# Fitting a helical minibinder to NfuA

The site on NfuA, an Fe/S biogenesis protein from Planctomycetota, posed a problem of mixed chemistry. Its helices presented aromatic and aliphatic side chains alongside acidic and basic ones, so a binder had to cover greasy surface while accommodating nearby charges. All structures and outcomes here were computed from models of the interface; none was measured.

Target sequence: MPTPAIDPALAHLEPHVRRVIDEFRPYILADGGDIEFLGIDARRMVRVRLKGACVGCPASFNTLQMGLERLMLAQVPSVRGVENSP

Starting binder: NEEEEEDKAIEIILEIILRILDFLMDRIVRELRRRRENGEDDDEDERLRKALMFLLHLYFFFERMLRRVRRRRRQ

The 75-residue binder met the target with two helices. The first lay against target R70, L73, A74 and P77, and the second against target F24, Y27, D31, T63, L64 and L71. Each candidate carried substitutions in the binder and was compared with the template, the best design up to that point.

## 1. M53→S

Binder M53, in the second helix, packed against target L71. M53→S was expected to weaken the complex. Serine only grazed target L71 and Q75, and binder R33 lost its hydrogen bonds to the target backbone. A short polar side chain probably left the leucine poorly covered. The template was retained.

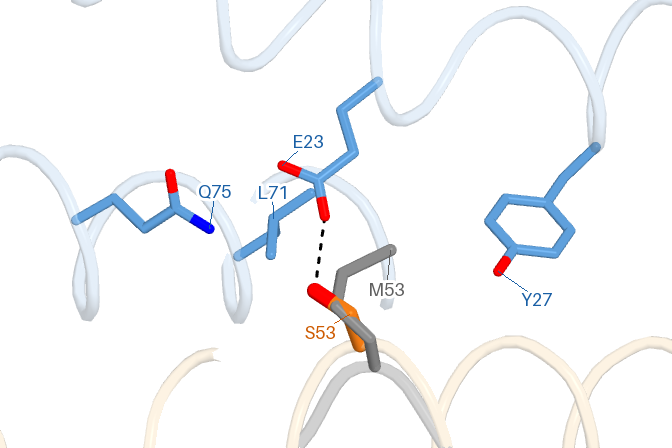
M53→S near target E23, Y27, L71 and Q75, with the old side chain gray, the new one orange and target residues blue. In every panel, a dashed line is a polar contact in that particular model; only those that persist from model to model count as bonds in the text.

## 2. R36→E, E63→F and R64→L

In the first helix, binder R36 hydrogen-bonded to the backbone of target Q75 and rested on target P77. In the second, binder E63 touched target T63, and binder R64 formed a salt bridge with target D31. This candidate showed a predicted loss in affinity and was dropped.

Binder E36 hardly reached the proline, F63 kept the threonine contact, and L64 met target A30. Losing the hydrogen bond and salt bridge may have mattered, but the three effects could not be separated.

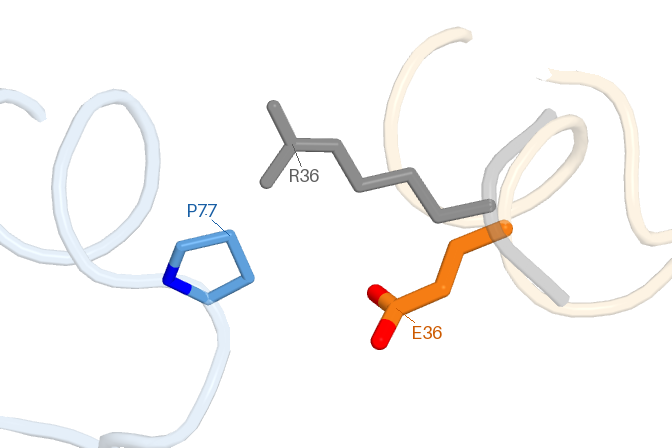
R36→E near target P77, with the old binder laid onto the new pose.

## 3. R64→N

Binder R64 paired with target D31. Its replacement by asparagine was evaluated, and the computed call was roughly neutral. Asparagine made no lasting contact, and the binder shifted, with its R36 gaining hydrogen bonds as its R33 lost them. The salt bridge at position 64 seemed dispensable in this setting. The template stayed.

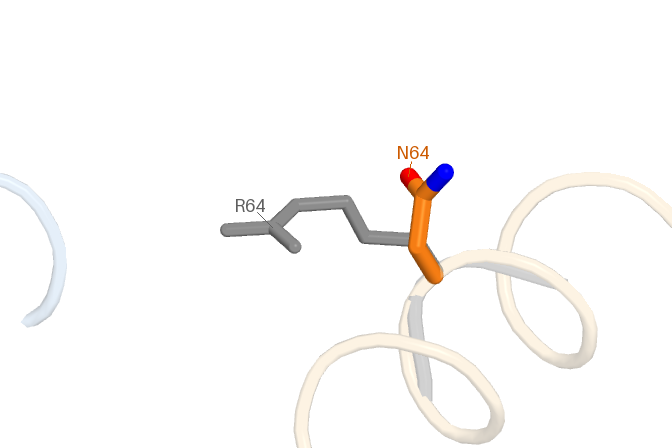
R64→N, with the old binder laid onto the new pose and no target residue close enough to draw.

## 4. D22→Q, E63→F and R67→K

Binder D22, in the first helix, formed a salt bridge with target R70. Binder E63 touched target T63, and binder R67 paired with target D31. With these substitutions, the binder was predicted to bind more strongly, and it became the template.

Binder Q22 still lay against the arginine, without the salt bridge. Binder F63 covered target S60 and T63, while K67 kept the pairing with target D31 and added a hydrogen bond to target S60. Either the added packing or the hydrogen bond could have helped, but no substitution could be credited alone.

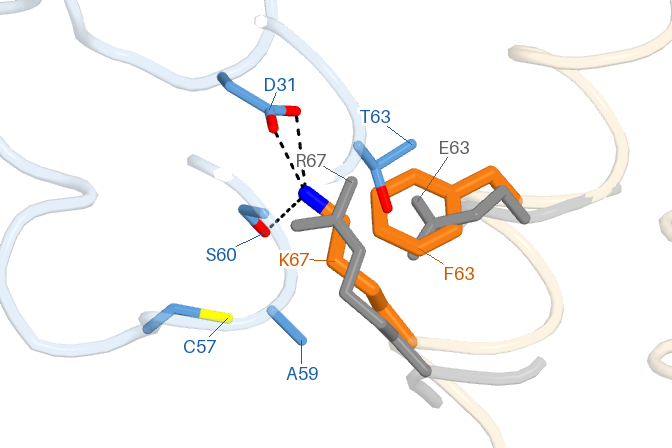
R67→K and E63→F near target D31, C57, A59, S60 and T63.

## 5. R64→M

Binder R64 now donated a hydrogen bond to the backbone of target A30. R64→M was expected to weaken the complex greatly. The model found no reliable binding arrangement, leaving no contacts to interpret. Methionine cannot donate that bond, but this alone did not establish a cause. The candidate was discarded.

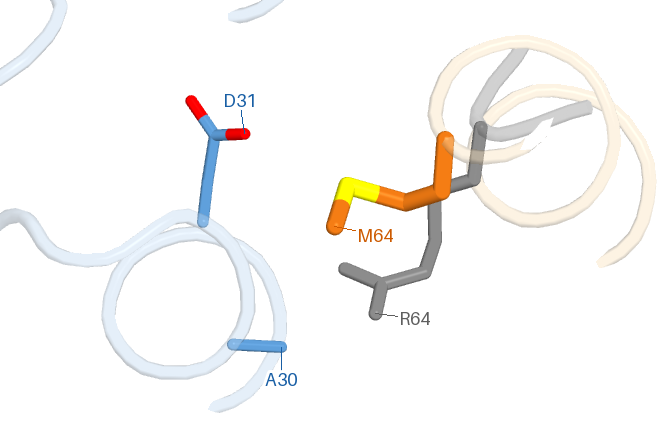
R64→M near target A30 and D31.

## 6. M53→S

In this template, binder M53 packed against both target E23 and L71. The serine candidate showed a large predicted loss in affinity and was set aside. Serine merely brushed target E23 and Y27, and although binder L56 picked up the contact with target L71, this apparently did not compensate. Both serine results suggested that position 53 needed length and nonpolar surface.

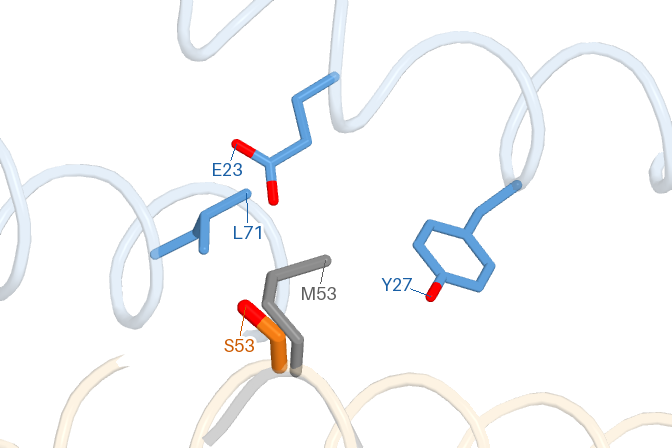
M53→S near target E23, Y27 and L71.

## 7. L56→V

Binder L56, in the second helix, lay against target F24 and Y27. The computed call on L56→V was favorable, and the substitution was carried forward.

Valine packed against target R70 and L71 instead. Binder L52 also reached target R70 and binder R49 settled on target A74, while the first helix gave up several contacts. The smaller side chain may have let the second helix seat better against this stretch of the target.

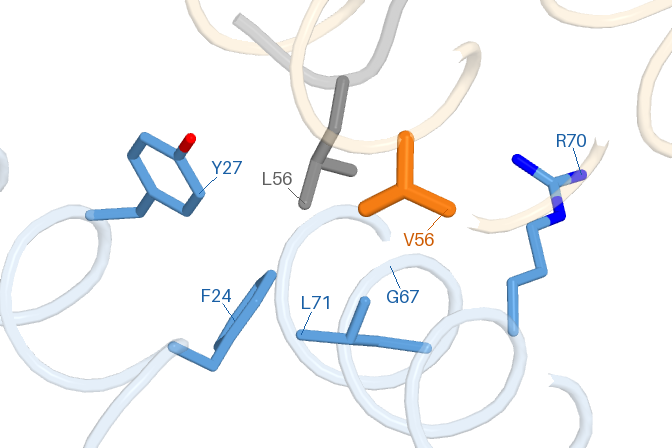
L56→V near target F24, Y27, G67, R70 and L71.

## 8. R49→K, K67→E and R70→T

All three positions lay in the binder's second helix. Its R49 hydrogen-bonded to the backbone of target A74, its K67 paired with target D31, and its own R70 had no persistent contact. So altered, the binder was predicted to bind far less strongly, and the template was kept.

The binder shifted, and neither its K49 nor its T70 held a contact. Binder E67 hydrogen-bonded to target S60, but the salt bridge was gone. Placing an acid near target D31 was a plausible cost, though it was not tested alone.

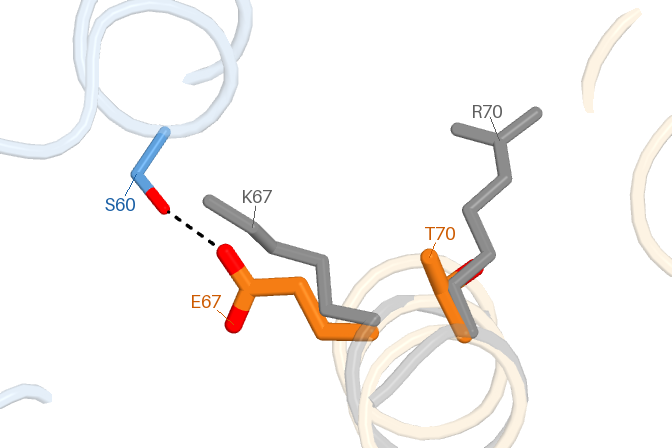
K67→E and R70→T near target S60, with the old binder laid onto the new pose.

## 9. F60→A

Binder F60, in the second helix, sat among target F24, Y27, T63, L64 and G67. F60→A was expected to weaken the complex severely and was not adopted. No dependable bound structure emerged. A lone methyl group probably left this largely hydrophobic pocket unfilled.

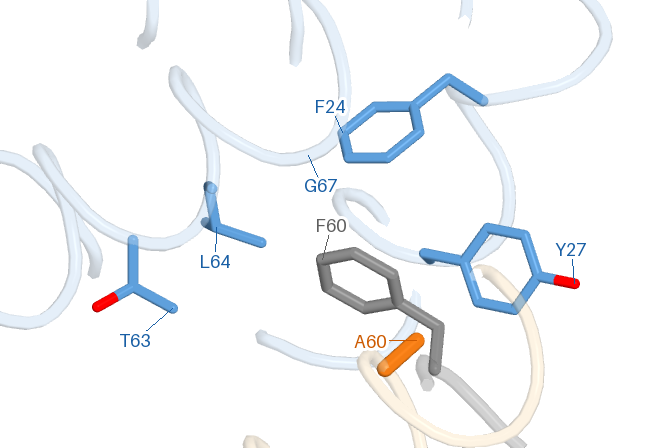
F60→A near target F24, Y27, T63, L64 and G67.

## 10. F60→L

The ring of binder F60 occupied that same pocket. The leucine candidate showed essentially no change in predicted affinity. Leucine kept contact with target F24 and Y27, while binder V56 reached target G67. A sizeable aliphatic group thus appeared sufficient, but the template kept phenylalanine.

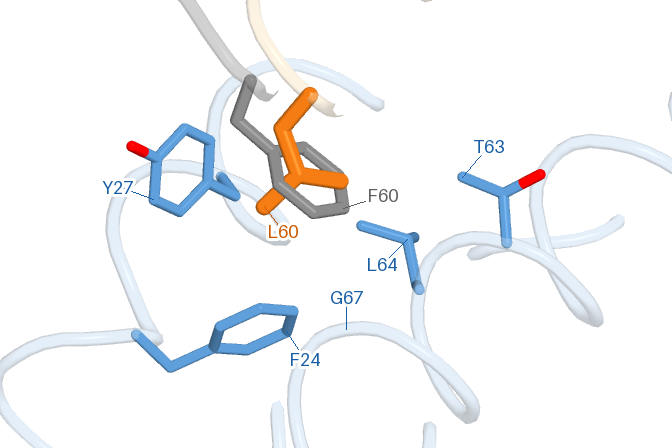
F60→L near target F24, Y27, T63, L64 and G67.

## 11. Y59→E

Binder Y59, next along the helix, rested on target T63. The computed call on Y59→E was strongly unfavorable, so tyrosine stayed. Glutamate formed a salt bridge with target R70, but the threonine contact disappeared, as did the packing of binder V56 on that arginine. Charged groups pay to shed water, and the new ion pair probably could not make up for the lost packing.

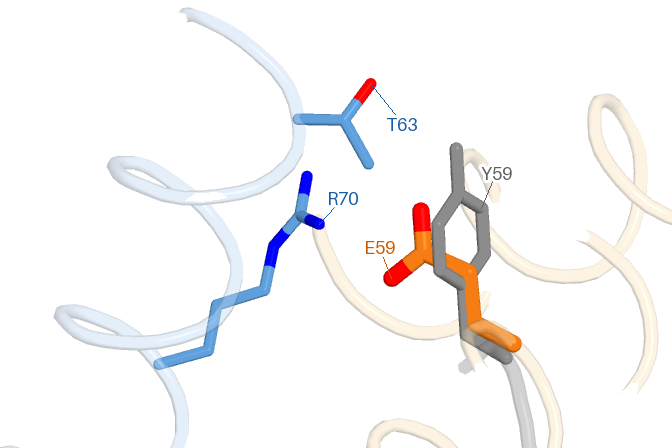
Y59→E near target T63 and R70.

## 12. R64→M

Binder R64 by now simply packed against target A30. With R64→M, the binder was predicted to bind more strongly, and this candidate became the template.

Methionine only skimmed target Y27 and A30, so the contacts did not explain the gain. The same substitution had fared very badly in candidate 5, whose template differed only in having L56. There the arginine had made a hydrogen bond, and it may have become expendable once that bond was gone.

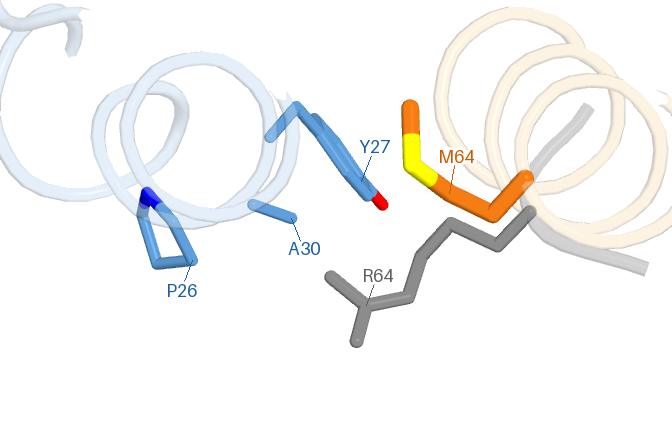
R64→M near target P26, Y27 and A30.

## 13. F60→W

Binder F60 still contacted target F24, Y27, T63, L64 and G67. F60→W was expected to weaken the complex and was not kept. Tryptophan held these contacts except with target G67, but binder F63 left target T63 and binder K67 lost its hydrogen bond to target S60. The larger ring may have pushed its neighbors out of position.

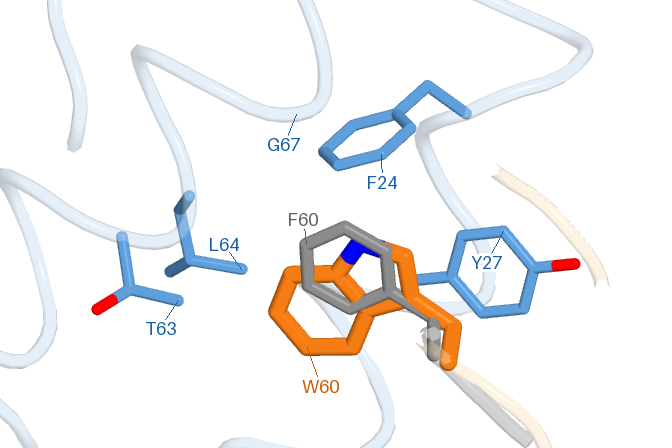
F60→W near target F24, Y27, T63, L64 and G67.

## 14. H57→K

Binder H57, in the second helix, hydrogen-bonded to target E23 and Y27 and packed against both, as well as target L71. The lysine candidate showed a predicted loss in affinity, so histidine remained. Lysine offered only a salt bridge to target E23. A flexible chain presumably could not replace a compact ring that both packed and hydrogen-bonded.

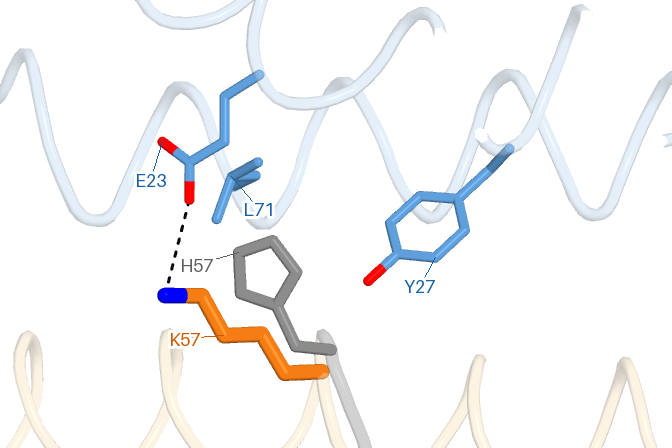
H57→K near target E23, Y27 and L71.

## 15. F63→E

Binder F63 lay on target T63. The computed call on restoring glutamate was about neutral, and the template was unchanged. Binder E63 came close to the like charge of target D31, and binder K67 lost its hydrogen bond to target S60. Binder R33 meanwhile gained one to the backbone of target R80, perhaps offsetting these costs. Phenylalanine did not appear essential here.

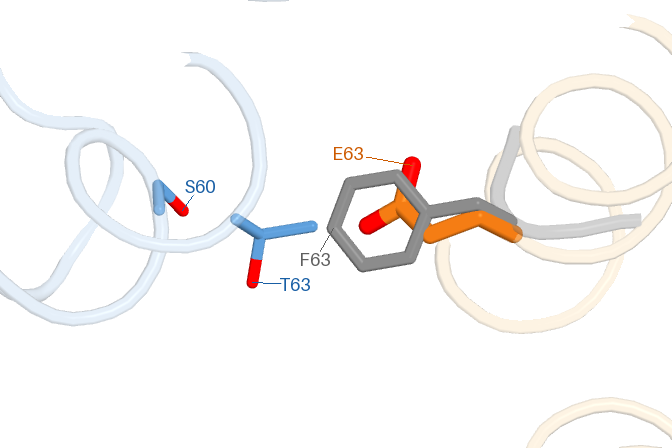
F63→E near target S60 and T63.

## 16. F60→M

Binder F60 filled the pocket beside target F24 and Y27. With F60→M, the binder was predicted to bind about as strongly, and phenylalanine was retained. Methionine reached target F24, Y27 and T63, while binder V56 met target G67. As with leucine, a medium-sized hydrophobic group seemed adequate when its neighbors shared the packing.

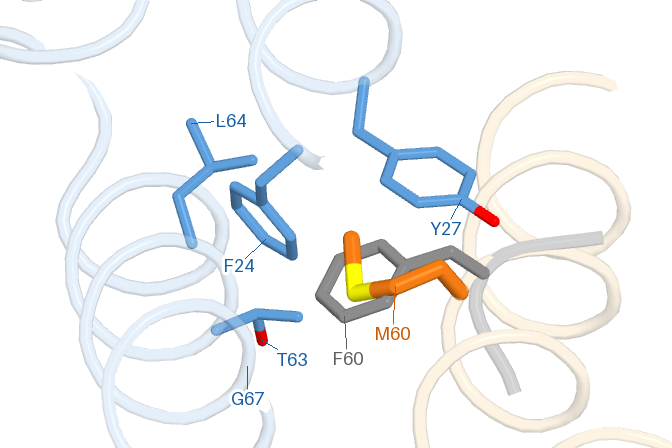
F60→M near target F24, Y27, T63, L64 and G67.

## The resulting design

Candidate 12 was the best overall, carrying D22→Q, L56→V, E63→F, R64→M and R67→K. Its interface was modelled with confidence, and it was predicted to bind far better than the starting design.

Final binder: NEEEEEDKAIEIILEIILRILQFLMDRIVRELRRRRENGEDDDEDERLRKALMFLVHLYFFFFMMLKRVRRRRRQ

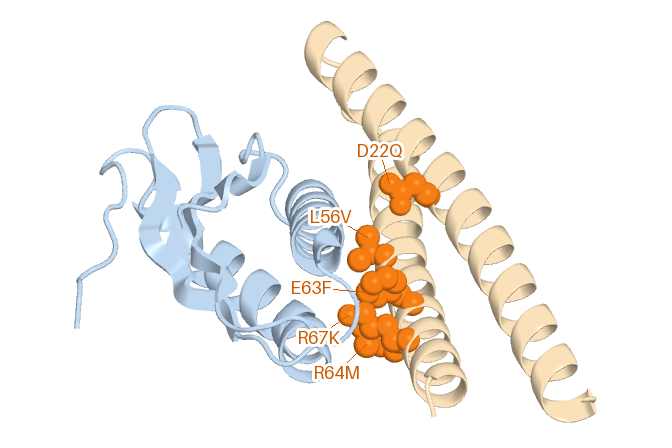
The whole final complex, with the target pale blue, the binder pale orange and side chains that differ from the start as orange spheres.

## What this target wanted

The predictions favored an interface carried by the binder's second helix. Position 60 needed a substantial hydrophobic side chain against target F24 and Y27, with phenylalanine, leucine and methionine serving about equally. Around it, they favored methionine at 53 and compact valine at 56 against target L71, histidine at 57 against target E23 and Y27, and tyrosine at 59 on target T63.

At the edges, the best model paired binder K67 with target D31 and binder D26 with target R70, and bonded binder R49 to the backbone of target A74, although none was tested alone. Position 63 tolerated either a ring or an acid, and methionine at 64 was favored only with valine at 56.

The predictions argued against serine at 53, alanine or tryptophan at 60, and trading the packed rings at 57 and 59 for salt bridges.